Substitutions in a nanobody directed at a bacterial nucleotidyltransferase family protein

The starting design was a 122-residue nanobody modelled against a bacterial nucleotidyltransferase family protein. All structures were computed, and every change in binding reflects how a prediction rated the variant's interface, not a measurement.

Target sequence: MNPAECIREHMPELRDEYLVSKIGIFGSYARGEANNASDVDVLVEFSRPVDLFHFISLQERLAEILGRKVDLATPRALKPLIKDQILREVLYL

Starting nanobody: QVQLVESGGGSVQAGGSLRLSCAASGSISSFDVMGWYRQAPGKQRELVAAILRDGGLYYADFVKGRFTISRDNAKNTVYLQMNSLKPEDTAVYYCKALVRDSGRRPRIENYWGQGTQVTVSS

In silico complex, binder last:
């Protein structure tokens, strides 16, 4: 099952328990360049401010759901030089 | 199961120091993050400092270099050295750990300690 479908299946939990308001996939999976060893790049926005523990908990829960390492980011944390590229390629779910 | 036990709290005059300890015990595969929260009366619990598995460190802005978090992996213990204490640091301090279960299908679990009181007199 591809990462997008796995995440969609868990959207109620992500929204209700992890405060996710917007979530998408970017990087190699969004570009169709991923293999079975690729990390999954995930872009997330929250319905209210969260702290480091919450952020890491979500990252690890997504890794559990997807069965592979997840690199979680927020738009605010993206470096300006790559932010435009990521926002153009992101596949929001 | 994982149990977190804090110690080292107490009363101190402004400008003084305290060292908090949090010892973790139980069935632990690894810690993704360990850290300290605090809660003053009538306020929300807030993150003070954290240390990640890879050694990365986080400090809240209000710490301003006064506190140092460290970890002794051999003892499964995290410490918070608190220097230059101010009356506004008065709170219950809670240890928190994000732990990977050592079971057949590892799961991420959050654990809290019971809290230790820190009181800073002016």
């Amino acid at each position: 099952m591809n990462p997008a479908e796995c995440i969609r299946e868990h959207m109620p939990e992500l929204r209700d328990e992890y405060l996710v308001s917007k979530i998408g996939i970017f990087g190699s999976y969004a570009r169709g360049e991923a293999n079975n060893a690729s990390d999954v790049d995930v872009l997330v926005e929250f319905s209210r401010p969260v702290d480091l523990f919450h952020f890491i908990s979500l990252q690890e829960r997504l890794a559990e759901i997807l069965g592979r390492k997840v690199d979680l980011a927020t738009p605010r944390a993206l470096k300006p030089l790559i932010k435009d590229q990521i926002l153009r390629e992101v596949l929001y779910l | 199961q994982v149990q977190l036990v804090e110690s080292g709290g107490g009363s101190v005059q402004a400008g003084g120091s305290l060292r908090l300890s949090c010892a973790a015990s139980g069935s632990i595969s690894s810690f993704d993050v360990m850290g300290w929260y605090r809660q003053a009366p009538g306020k929300q619990r807030e993150l003070v400092a954290a240390i990640l598995r890879d050694g990365g460190l986080y400090y809240a802005d209000f710490v301003k270099g006064r506190f140092t978090i460290s970890r002794d992996n051999a003892k499964n213990t995290v410490y918070l050295q608190m220097n230059s204490l101010k009356p506004e640091d008065t709170a219950v301090y809670y240890c928190k750990a994000l732990v990977r279960d050592s079971g057949r299908r590892p799961r991420i679990e959050n654990y809290w300690g019971q809290g230790t009181q820190v009181t800073v007199s002016s």

Residues are numbered sequentially along each chain, not by an antibody scheme. The nanobody sat on a largely helical surface, covering the target's Leu52, Phe53, Ile56 and Ser57 with its own Val33, Tyr37, Leu47, Tyr58, Lys96 and Leu98. Tyr37 also hydrogen-bonded to target Asp51. The binder's Asp32, Arg100 and Ile108 met target Glu60, and its Arg107 lay near target Arg61. Each round modified the best design so far, termed the incumbent.

Round 1. With isoleucine in place of Val33 in CDR1, the nanobody was predicted to bind better. Valine had packed against target Phe53 and Ile56; isoleucine kept both contacts and also reached target Leu52. Its extra carbon probably covered more of this hydrophobic patch, and the variant became the incumbent.

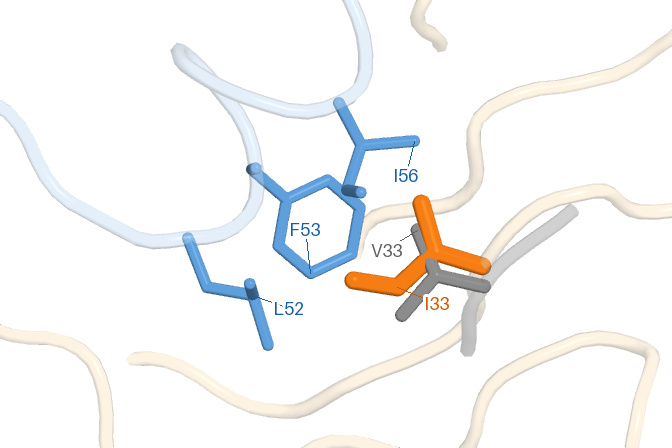
Isoleucine (new, orange) in place of Val33 (old, gray), with target Leu52, Phe53 and Ile56 in blue. These views use one predicted model apiece and draw its polar contacts as dashes; the text follows the consensus of the predictions, so the two can differ.

Round 2. Leucine in place of Asp32, also in CDR1, ranked higher. The aspartate had pressed against target Glu60, bringing two negative charges together. Leucine preserved the packing, presumably without the repulsion, and was carried forward.

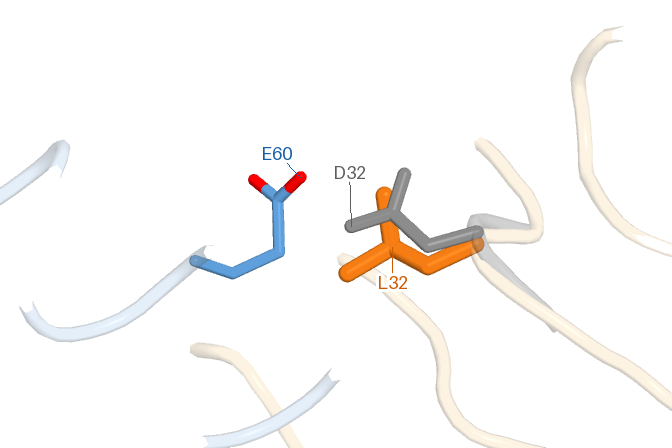
Leucine in place of Asp32, beside target Glu60.

Round 3. Tryptophan in place of Ile33 gave a far poorer predicted binder. Isoleucine had fitted against target Leu52, Phe53 and Ile56, whereas the variant could not be placed reliably on the target. The indole ring was probably too bulky for this space, and Ile33 stayed.

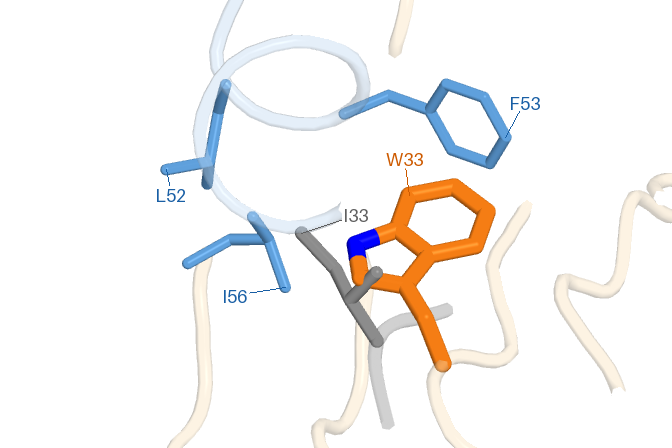
Tryptophan in place of Ile33, with target Leu52, Phe53 and Ile56.

Round 4. A variant with glycine in place of Ile33, phenylalanine in place of Leu98 and tryptophan in place of Ile108 ranked lower. Gly33 only grazed target Phe53 and Ile56 and no longer reached target Leu52. In CDR3, Phe98 added packing on target Glu60, and Trp108 added a hydrogen bond to it, but binder Arg100 lost its salt bridge to that glutamate. Binder Ala50 gained packing on target Phe53, and binder Asn110 a hydrogen bond to target Ser57. Lost hydrophobic cover may have outweighed these gains, although no single substitution could be blamed. None was kept.

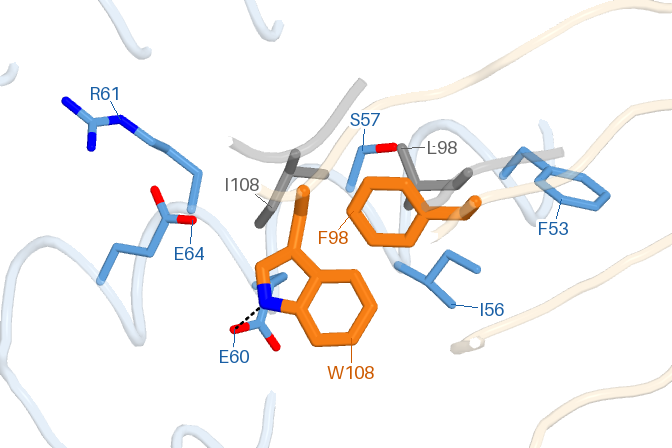
Phenylalanine in place of Leu98 and tryptophan in place of Ile108, with target Phe53, Ile56, Ser57, Glu60, Arg61 and Glu64.

Round 5. Phenylalanine in place of Tyr58 in CDR2 left predicted binding about the same. Both rings packed on target Leu52, suggesting that the hydroxyl contributed little. The incumbent kept its tyrosine.

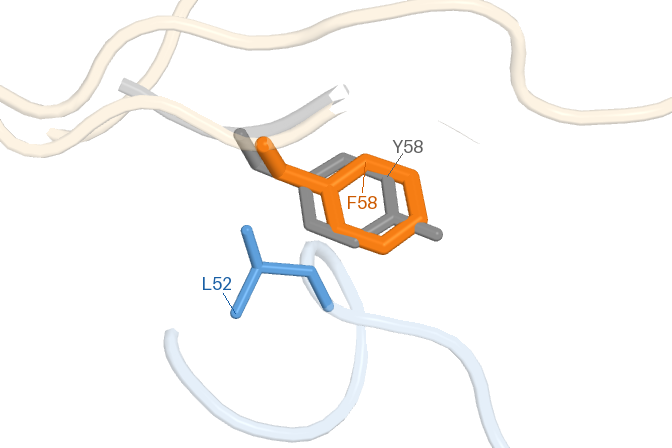
Phenylalanine in place of Tyr58, beside target Leu52.

Round 6. With tyrosine in place of Leu98, the design was predicted to bind more weakly. Like leucine, tyrosine packed on target Phe53, Ile56 and Ser57, and it extended to Glu60 as well. The contacts did not explain the decline, although a rigid ring may have fitted less comfortably here, as possibly in round 4. Leu98 was retained.

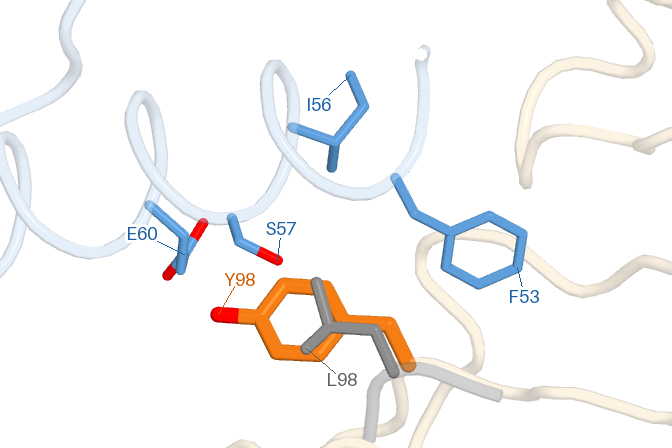
Tyrosine in place of Leu98, with target Phe53, Ile56, Ser57 and Glu60.

Round 7. Isoleucine in place of Gly35, at the end of CDR1, ranked far lower. Glycine had made only slight contact with target Phe53, and the variant had no dependable binding position. A branched side chain may have occupied room that the target's ring needed. The incumbent stood.

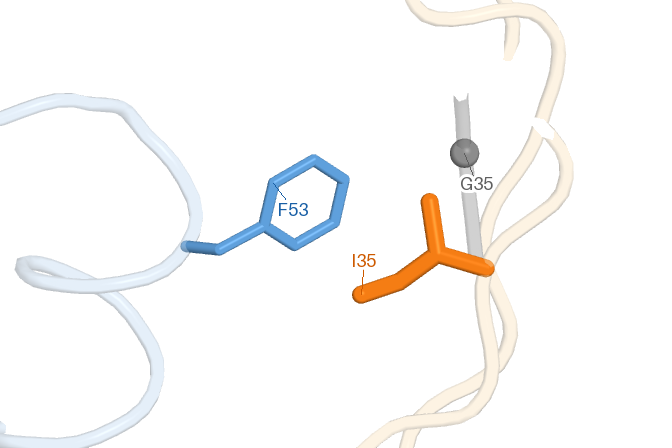
Isoleucine in place of Gly35, beside target Phe53.

Round 8. Combining valine in place of Ile33, leucine in place of Gly35 and serine in place of Asn110 gave a much poorer predicted binder. Ile33 had covered the target's hydrophobic patch, while Gly35 and Asn110 had brushed target Phe53; the new arrangement was too uncertain to assign contacts. Valine had been tolerated in the starting design, so round 7 made Leu35 the likeliest cause, though it was not tested alone. All three were discarded.

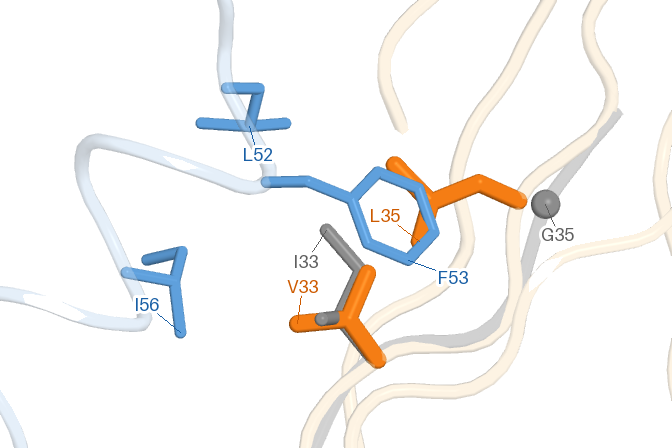
Valine in place of Ile33 and leucine in place of Gly35, overlaid on the earlier design's pose with target Leu52, Phe53 and Ile56.

Round 9. With phenylalanine in place of Leu32, alanine in place of Ile108 and histidine in place of Asn110, the nanobody was predicted to bind more tightly. Phe32 still packed on target Glu60. Ala108 gave up isoleucine's contact with that residue but hydrogen-bonded through its backbone to target Glu64, and His110 hydrogen-bonded to target Ser57. Binder Arg107 gained a salt bridge to target Glu13 and a hydrogen bond to target Tyr18, despite approaching the positive Arg61, while binder Leu98 lost its packing on target Phe53. CDR3 may have settled into a better polar fit, but the credit could not be divided. All three substitutions entered the incumbent.

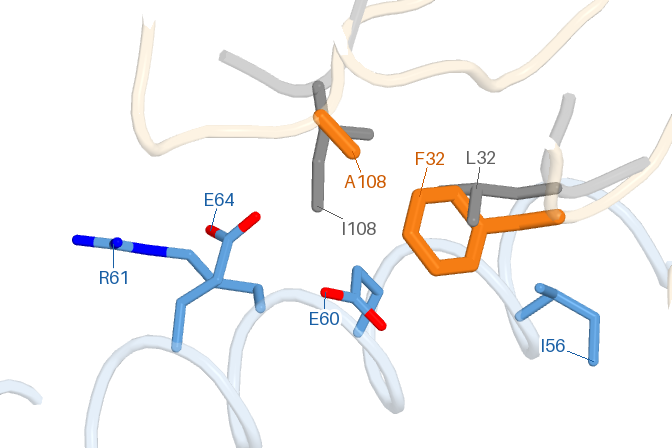
Alanine in place of Ile108 and phenylalanine in place of Leu32, with target Ile56, Glu60, Arg61 and Glu64.

Round 10. Methionine in place of the binder's own Leu52, in CDR2, ranked about level with the incumbent. It maintained the packing on target Ile56 and additionally reached target Leu52. Either nonpolar side chain apparently served, and leucine remained.

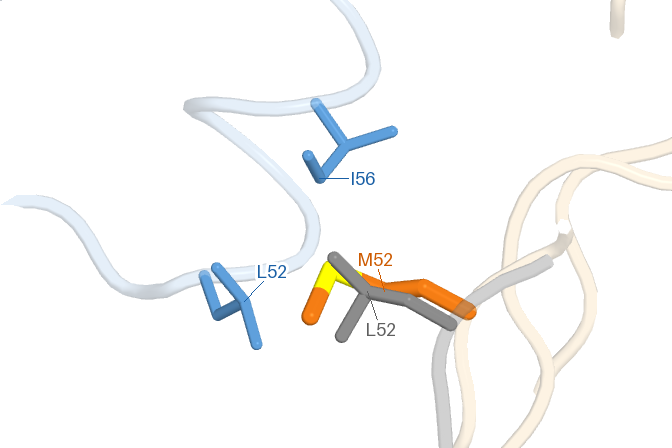
Methionine in place of binder Leu52, with target Leu52 and Ile56.

Round 11. Phenylalanine in place of Gly35 was predicted to bind far worse. Where glycine had lain lightly against target Phe53, the ring yielded no credible complex. Crowding again seemed likely, and the substitution was dropped.

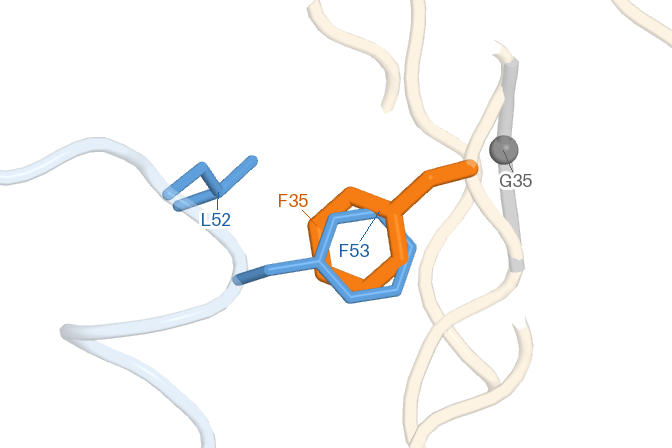
Phenylalanine in place of Gly35, overlaid on the earlier design's pose with target Leu52 and Phe53.

Round 12. Isoleucine in place of Phe31 in CDR1 produced a better predicted binder. Neither residue touched the target consistently, so contacts did not account for the gain; an effect on loop shape was possible. Ile31 was carried forward.

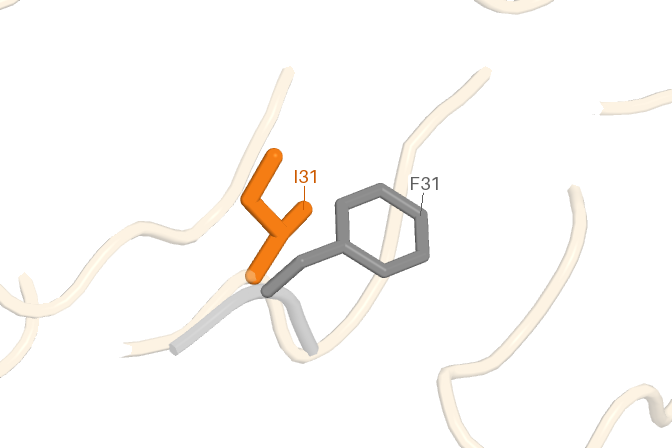
Isoleucine in place of Phe31, with no target residue near enough to be drawn.

Round 13. With valine in place of Ala50 in CDR2, the design ranked much lower. Alanine had grazed target Leu52 and Phe53, and valine grazed only Phe53. Binder Ile33 lost target Leu52, Leu98 lost target Ile56, and Arg107 lost its hydrogen bond to target Tyr18, although His110 regained one to target Ser57. These scattered losses suggested that the added bulk shifted the whole interface. Ala50 stayed.

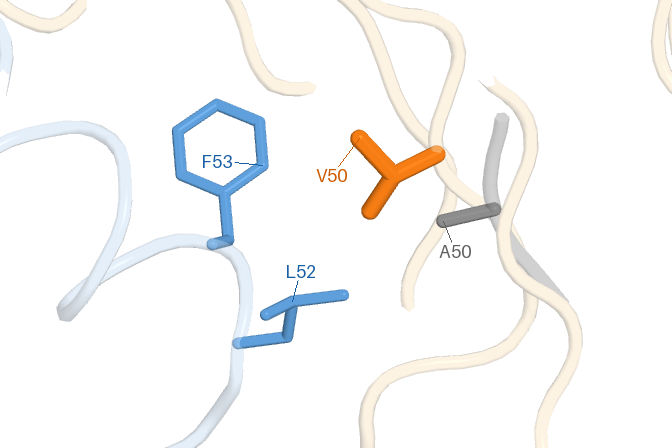
Valine in place of Ala50, with target Leu52 and Phe53.

Round 14. Arginine in place of Tyr58 was predicted to bind worse. It still packed on target Leu52, now joined by binder Leu47, while binder Arg107 lost its packing on target Glu64. Given that phenylalanine had been tolerated, a ring probably suited this nonpolar contact better than a flexible, charged chain. Tyr58 was kept.

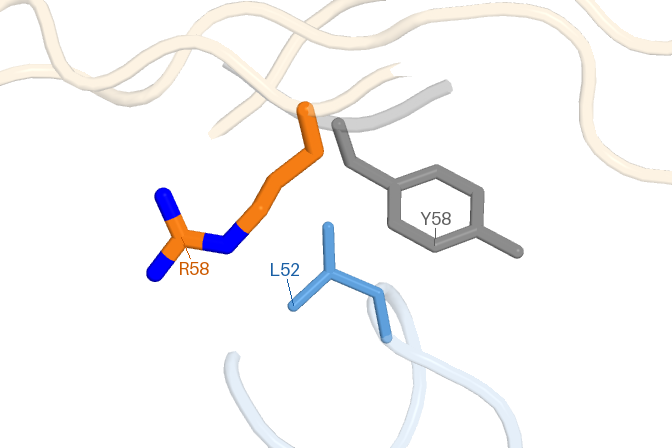
Arginine in place of Tyr58, beside target Leu52.

Round 15. Tryptophan in place of Gly35 ranked far below the incumbent. Glycine's light contact with target Phe53 gave way to an unresolved binding position, as with the other replacements here. Both aliphatic and aromatic bulk appeared to be excluded, and glycine remained.

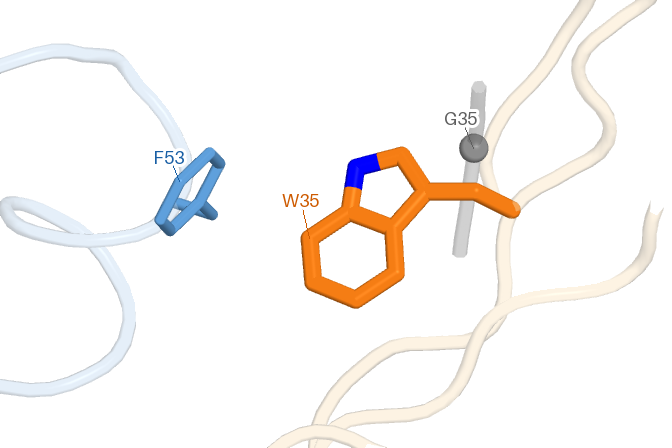
Tryptophan in place of Gly35, beside target Phe53.

Round 16. Alanine in place of Ile33 made the nanobody a poorer predicted binder. It kept contact with target Phe53 but lost Leu52 and Ile56. Binder Leu47 gained packing on target Leu52, and Ala50 and Leu98 on target Phe53, while Arg107 lost its packing on target Glu64. The neighbours apparently could not make up for the smaller side chain, and Ile33 was retained.

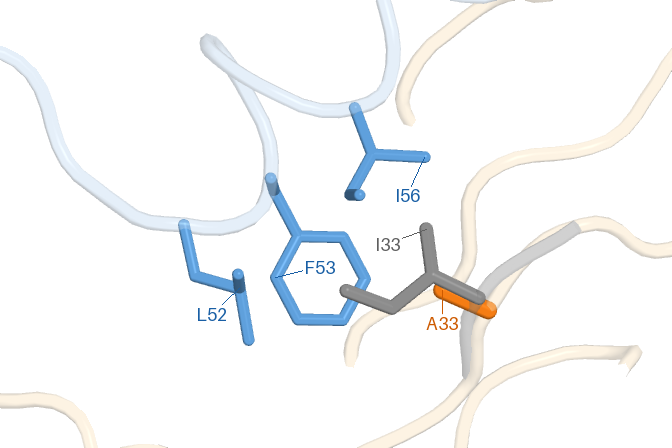
Alanine in place of Ile33, with target Leu52, Phe53 and Ile56.

The best design overall was that of round 12, carrying Ile31, Phe32, Ile33, Ala108 and His110. It was predicted to bind far better than the starting design, with a confidently modelled interface.

Final nanobody: QVQLVESGGGSVQAGGSLRLSCAASGSISSIFIMGWYRQAPGKQRELVAAILRDGGLYYADFVKGRFTISRDNAKNTVYLQMNSLKPEDTAVYYCKALVRDSGRRPRAEHYWGQGTQVTVSS

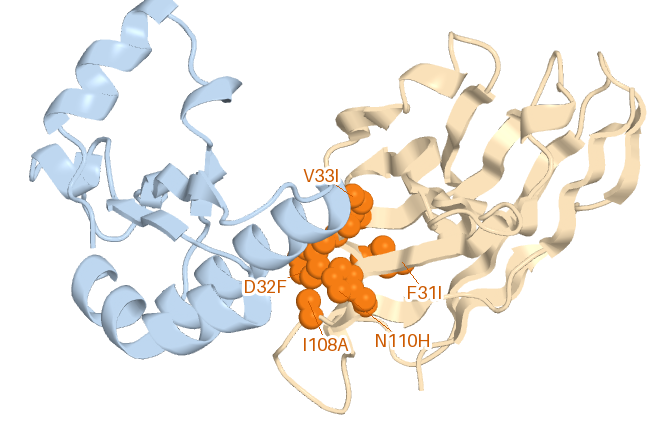
The final complex, with the target pale blue, the binder pale orange and side chains that differ from the start as orange spheres.

The predictions favored close nonpolar cover of target Leu52, Phe53 and Ile56. In the binder, this meant isoleucine at 33, an aromatic ring at 58, leucine at 98 and leucine or methionine at 52. Tyr37, Leu47, Lys96 and His110 also surrounded target Phe53 in the final model, and Tyr37 hydrogen-bonded to target Asp51.

Beside target Glu60, the predictions preferred a nonpolar residue at binder position 32. CDR3 met the other acidic residues: Arg100 paired with target Glu64, the Ala108 backbone hydrogen-bonded to it, and Arg107 engaged target Glu13, Glu17 and Tyr18, although neither arginine was itself varied. The predictions disfavored aspartate at 32, alanine or tryptophan at 33, arginine at 58 and tyrosine at 98. They weighed especially heavily against enlarging binder Gly35 or Ala50, where small residues appeared to leave room for the target's Phe53.